# Tuning a nanobody against an HPt domain

The target is an HPt domain-containing protein from unclassified Gammaproteobacteria. Its binding site is mostly helical, with a hydrophobic patch bordered by charged and polar residues.

Target sequence: MINLNYLKTIFGDDQKEINEFLNLFVNSAQKSVQEIEQATQNKNVRLLKFQLHKLKGSAGNSGFVKLADVCQQAEDHIEQQDWTLIARDCLEIKNYILRLENEVAKKSIACS

Starting nanobody: EVQLVESGGGLVQAGGSLRLSCVASGIDIELNLMAWYRQPPGNERDWVATIFRTKTAYADSVKGRFTVSRDNAKNTLYLQMNSLEPEDTATYYCWDFLDEIWGQGTLVTVSS

This is the structural model for those sequences.
């Protein structure tokens, strides 16, 4: 799930700082999920595109390639105005962030 | 709205010093990973330095000469540049790693 090679370039083997960074990312991503959910309910395209683009960028720069890909997929479905697919994408994003939060809290991802 | 504004660039003689500033708004610089990049004339943008919590990292070409720091009360990121060389001539950019936000840049010209 997490690409640790990218984090090692910045932090080396400093596991404490890697964990602090992962907590920062997860906290930011959860705020983005809340905004994405609200924007989807309100069909607020402008806000939805903004939040998806932001999350795609931060996920990509943090090495969460799969999450960035789902954000891109959601942006593509916005262009098609397919709200059923947008809702599925947003749920996939939310579930990814929930799993990541659990892995960070357990410290299990840092040992492998 | 996130905004980064760099300042402090200018013309300096080789061996001289400059301190660049990056004032941030819309984010809390203390809680984020921040970086400096530079783009020499006619070249690609190069990583210079990163700061996150207590961790700093530097490109080999600037180690020992440049120091990244921050003032959390002013929400400002700094780059202290010493022993400047003509090859340090570039536009210097402040960057928010998680949001992929760039400032507009500040030009540093080092004359021989």
């Amino acid at each position: 799930m997490i690409n640790l090679n990218y984090l090692k370039t910045i932090f080396g083997d400093d596991q404490k700082e890697i964990n602090e960074f992962l907590n920062l990312f997860v906290n930011s991503a959860q705020k983005s999920v809340q905004e994405i959910e609200q924007a989807t309910q309100n069909k607020n395209v402008r806000l939805l595109k903004f939040q998806l683009h932001k999350l795609k960028g931060s996920a990509g720069n943090s090495g969460f390639v799969k999450l960035a890909d789902v954000c891109q997929q959601a942006e593509d479905h916005i262009e098609q105005q397919d709200w059923t697919l947008i809702a599925r994408d947003c749920l996939e994003i939310k579930n990814y962030i929930l799993r990541l939060e659990n892995e960070v809290a357990k410290k299990s991802i840092a040992c492998s | 709205e996130v905004q980064l504004v760099e300042s402090g660039g200018g013309l300096v003689q080789a061996g001289g010093s400059l301190r660049l500033s990056c004032v941030a708004s819309g984010i809390d610089i203390e809680l984020n990973l921040m970086a400096w990049y530079r783009q020499p004339p006619g070249n690609e943008r190069d990583w210079v330095a990163t700061i996150f919590r207590t961790k700093t990292a530097y490109a080999d070409s600037v180690k020992g000469r440049f120091t990244v720091s921050r003032d959390n009360a002013k929400n400002t990121l700094y780059l202290q540049m010493n022993s400047l060389e003509p090859e340090d001539t570039a536009t210097y950019y402040c960057w928010d790693f998680l949001d992929e936000i760039w400032g507009q840049g500040t030009l540093v010209t080092v004359s021989s």

Every structure and outcome here reflects a computational prediction of the interface, not an experiment. Residues are numbered sequentially along each chain, without an antibody numbering scheme. Each variant is compared with its parent, the best design up to that point.

At the start, the nanobody's L33 (CDR1), F52 (CDR2) and F97 (CDR3) gather around target F21. Binder R53 and D99 form salt bridges with target E17 and K54, respectively.

## 1. E100->D

Is E100->D, in CDR3, harmful or helpful to the complex? Neither; it is predicted to be roughly neutral. Glutamate rests against target G57 and hydrogen-bonds to N61. The shorter aspartate touches target K54 and G57, giving up that bond at no apparent cost. The parent stays.

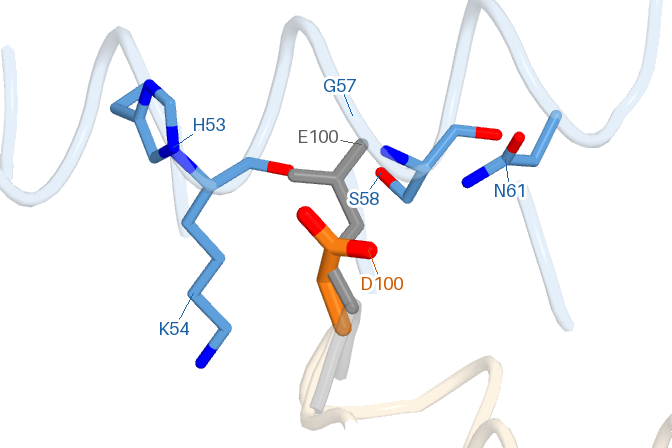
E100->D near target K54, G57 and N61, with the old binder overlaid on the new pose, the old side chain gray, the new one orange and target residues blue. Only one of the repeated predictions is pictured each time, with dashes for its possible hydrogen bonds; the text counts only contacts that most of the models share.

## 2. E100->Y

Is E100->Y an upgrade over the parent? No, the prediction is a sideways move. The aromatic tyrosine trades contacts with target G57 and N61 for packing against H53, and is not kept.

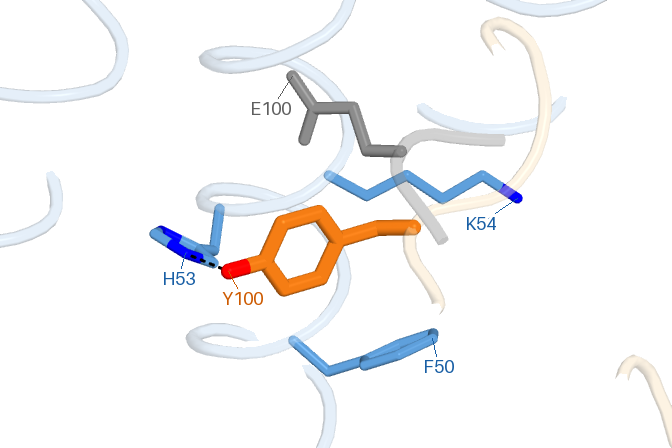
E100->Y near target F50, H53 and K54, with the old binder overlaid on the new pose.

## 3. D99->E

How would D99->E change the interaction? It is predicted to strengthen it. Both acids form a salt bridge from CDR3 to target K54, so that contact alone doesn't explain the gain, though glutamate's longer reach may ease the geometry. E99 carries forward.

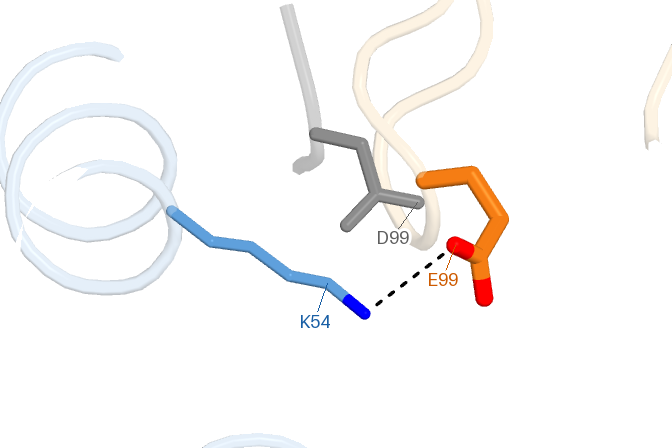
D99->E beside target K54.

## 4. K55->F

Is the K55->F variant a weaker or stronger partner? Much weaker, by the prediction. In the parent, this CDR2 lysine lies against target F11, D14 and E17, forming a salt bridge with D14. Phenylalanine offers those acids neither charge nor hydrogen bonds, which may be why no reliable binding arrangement emerges.

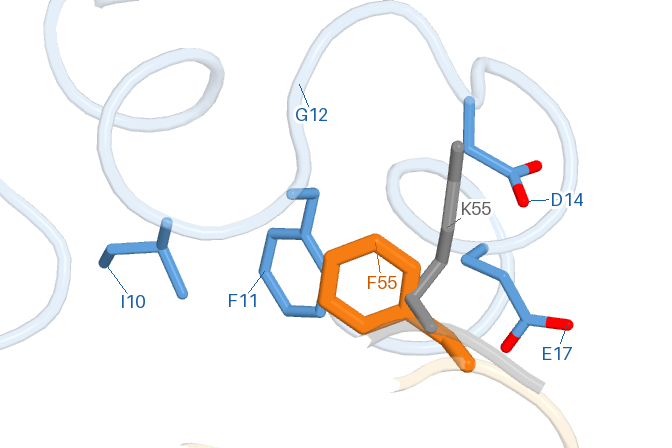
K55->F near target F11, D14 and E17.

## 5. N32->R, T54->V and K55->Q

Are N32->R, T54->V and K55->Q together harmful or helpful? Very harmful, as modelled. Binder N32 and T54 only graze target L24 and E17, respectively, while K55 pairs with target D14. The variant cannot be placed with confidence. Losing lysine's charge could contribute, but the three effects are inseparable.

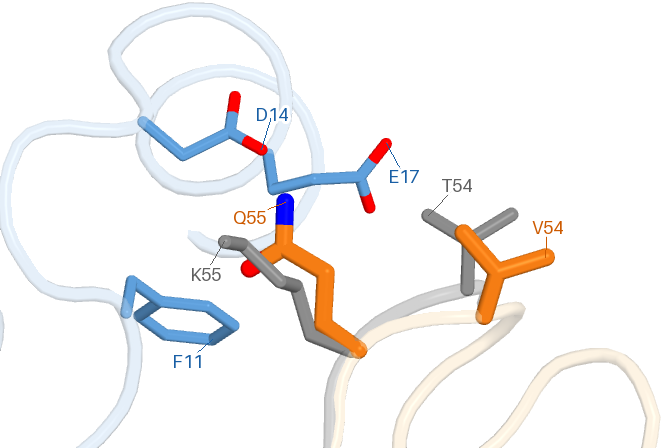
K55->Q and T54->V overlaid on the parent's pose, near target F11, D14 and E17.

## 6. T50->L, R53->I and T56->W

Is combining T50->L, R53->I and T56->W in CDR2 an upgrade? No, it's a large predicted downgrade. Both threonines merely brush target I10, whereas R53 forms salt bridges with target E17 and E20, despite sitting near the positive K16. Isoleucine cannot make those bridges and tryptophan adds bulk, but any of the mutations might account for the variant's uncertain placement.

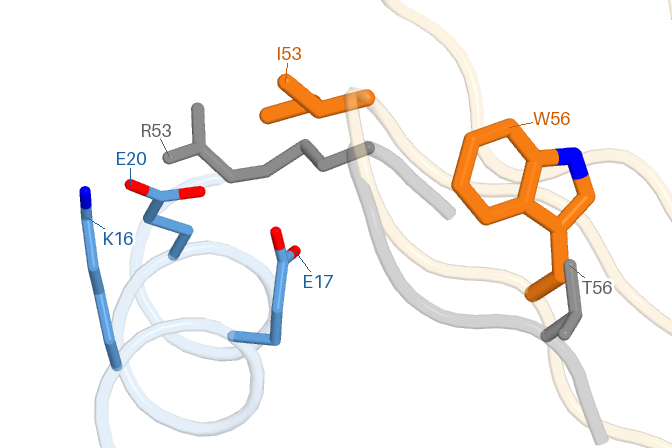
R53->I and T56->W, shown with target K16, E17 and E20.

## 7. F97->N

How would F97->N change the interaction? It is expected to weaken it. Phenylalanine nestles against target F21, L24, F25 and S58. Asparagine keeps the F21 contact and hydrogen-bonds to target S62 and the S58 backbone. Those bonds apparently cannot replace a ring covering the hydrophobic patch, so F97 stays.

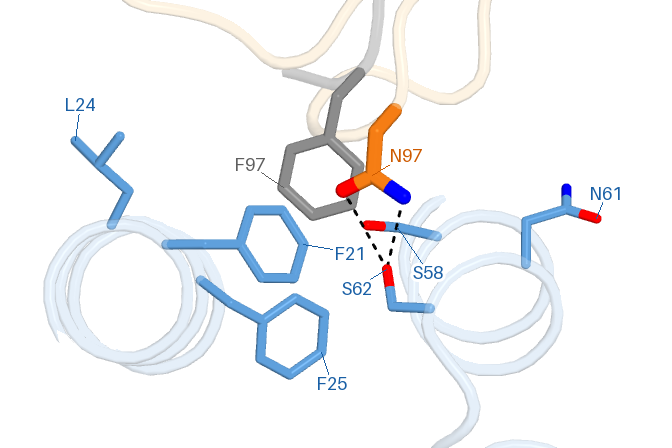
F97->N among target F21, L24, F25, S58 and S62.

## 8. A57->F

Does A57->F make a weaker or stronger partner? A far weaker one, the prediction suggests. This small CDR2 alanine sits against target I10. With phenylalanine there is no dependable model of the complex, perhaps because the ring lacks room.

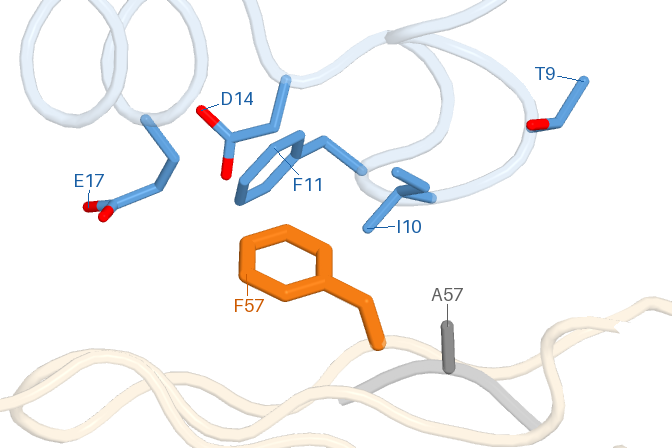
A57->F near target T9, I10 and F11.

## 9. T50->P, R53->N and F97->K

Do T50->P, R53->N and F97->K harm or help the complex? They are predicted to harm it badly, leaving its geometry unresolved. Proline may distort the backbone near target I10, asparagine cannot form salt bridges with target E17 and E20, and lysine brings charge to the hydrophobic patch. Their individual shares are unknown.

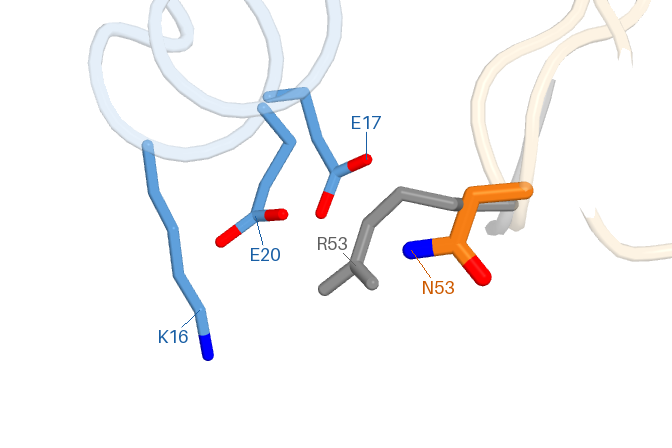
R53->N overlaid on the parent's pose, near target K16, E17 and E20.

## 10. F52->D

Is F52->D an upgrade for binding? No, it's a steep computed downgrade. The parent's ring lies against target F11, E20 and F21, while the variant finds no convincing fit. Aspartate probably both forfeits aromatic packing and repels E20.

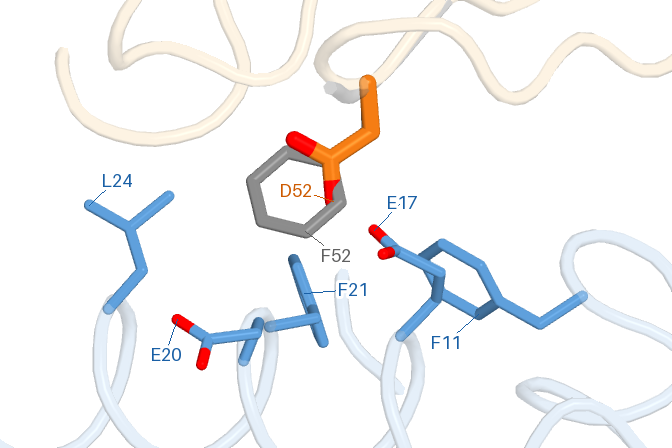
F52->D overlaid on the parent's pose, near target F11, E20 and F21.

## 11. E100->Q

How would E100->Q change the interaction? It would greatly strengthen it, according to the prediction. Both residues sit against target G57 and S58, but the parent's glutamate hydrogen-bonds to S58 and its backbone, while glutamine bonds to target N61. A neutral amide, able to donate as well as accept hydrogen bonds, may suit this spot better. Q100 joins E99 in the parent.

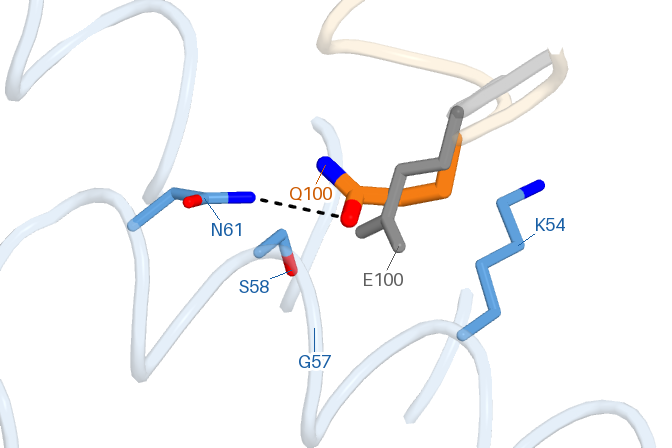
E100->Q beside target G57, S58 and N61.

## 12. L31->G

Is the L31->G variant a weaker or stronger partner? Apparently neither, as modelled. This CDR1 position only skims target L24 with either residue, so the side chain probably contributes little. The parent keeps L31.

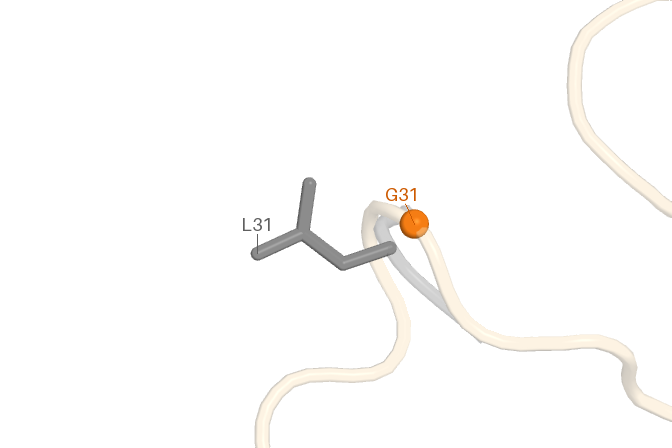
L31->G, with no target residue close enough to draw.

## 13. L31->G, T50->L and K55->Y

Are L31->G, T50->L and K55->Y harmful or helpful together? Helpful, the prediction says, and all three carry forward. Tyrosine gives up lysine's salt bridge to target D14, but hydrogen-bonds to the backbone of I10 and F11 and lies against F11 and E17. Binder G31 remains peripheral, L50 has less contact with target I10 than threonine did, and A57 loses its own. Meanwhile, binder L33 gains contact with target F11, and Q100 bonds to the target's S58 backbone.

Tyrosine's hydroxyl could explain the contrast with phenylalanine at 55, although no variant isolates its effect.

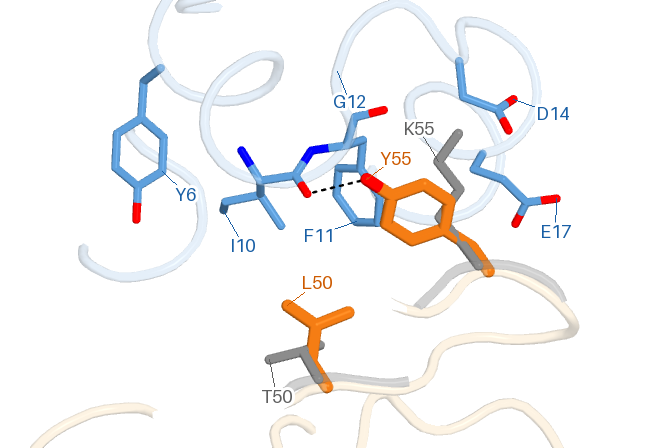
K55->Y and T50->L near target I10, F11, D14 and E17.

## 14. Q100->E

Is reverting with Q100->E an upgrade over this parent? No, it's a predicted downgrade. Glutamate retains the hydrogen bonds to target N61 and the S58 backbone, losing only the packing against K54. Such similar contacts explain little, but the result again suggests that the neutral amide fits better.

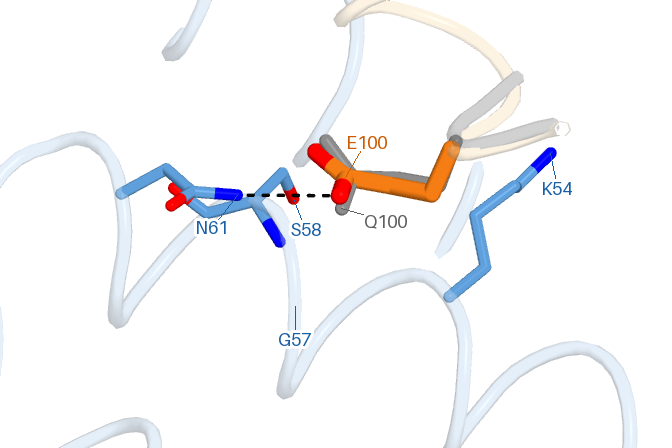
Q100->E beside target K54, G57, S58 and N61.

## 15. G31->L, L33->R and Y55->E

How would G31->L, L33->R and Y55->E change the interaction? They are expected to weaken it sharply, and no trustworthy pose emerges. Position 31 made little difference earlier, so suspicion falls on the others. Arginine puts charge where leucine meets target F11 and F21, and glutamate replaces tyrosine near the target's acidic D14 and E17.

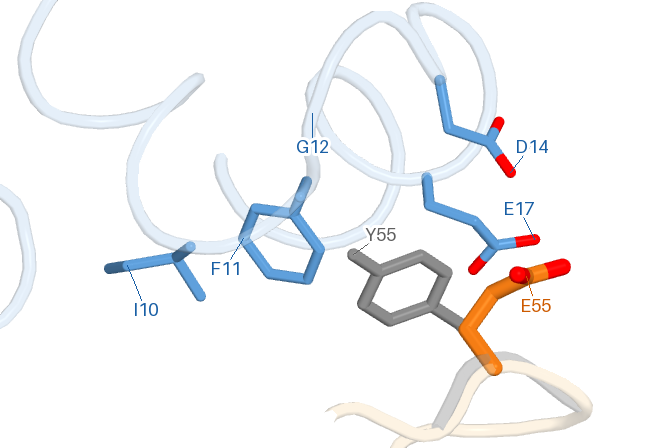
Y55->E overlaid on the parent's pose, near target F11, D14 and E17.

## 16. Q100->S

Is the Q100->S variant a weaker or stronger partner? Much weaker, it appears from the model. Glutamine engages target K54, G57, S58 and N61 through packing and hydrogen bonds. Serine hardly reaches any of them, suggesting that this position needs length as well as polarity.

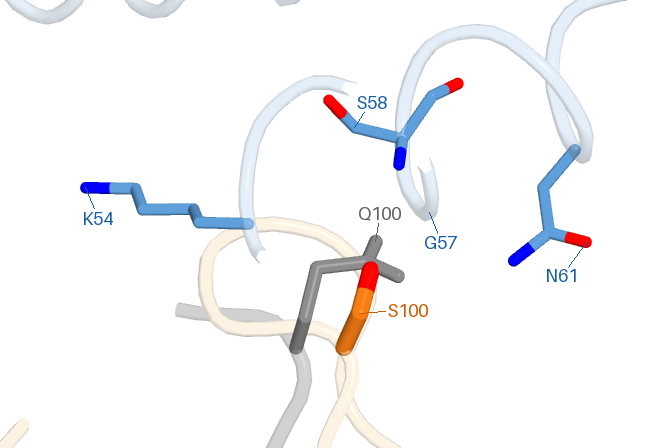
Q100->S near target K54, G57, S58 and N61.

## What this target wants

The best design is variant 13, carrying L31->G, T50->L, K55->Y, D99->E and E100->Q. Its interface is confidently modelled and predicted to be far better than the starting one.

Final nanobody: EVQLVESGGGLVQAGGSLRLSCVASGIDIEGNLMAWYRQPPGNERDWVALIFRTYTAYADSVKGRFTVSRDNAKNTLYLQMNSLEPEDTATYYCWDFLEQIWGQGTLVTVSS

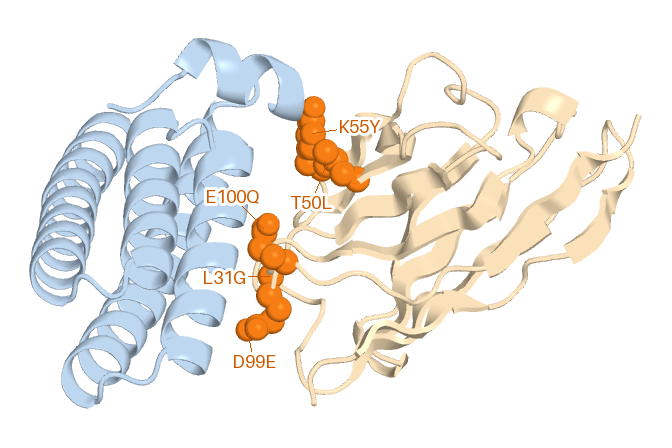
The final complex, with the target pale blue, the binder pale orange and side chains that differ from the start as orange spheres.

The predictions favor a hydrophobic center, with binder L33, F52, F97 and L98 covering target F11, F21, L24 and F25. Around it they favor complementary charges: binder R53 against target E17 and E20, and glutamate over aspartate at 99 against target K54. Position 100 does best with glutamine, long and neutral, reaching target S58 and N61. At 55, the favored designs combine packing on target F11 with a polar interaction, through lysine or, alongside other mutations, tyrosine.

The same predictions argue against polar or charged replacements for the central rings, phenylalanine at 55 or 57, and a side chain as short as serine at 100.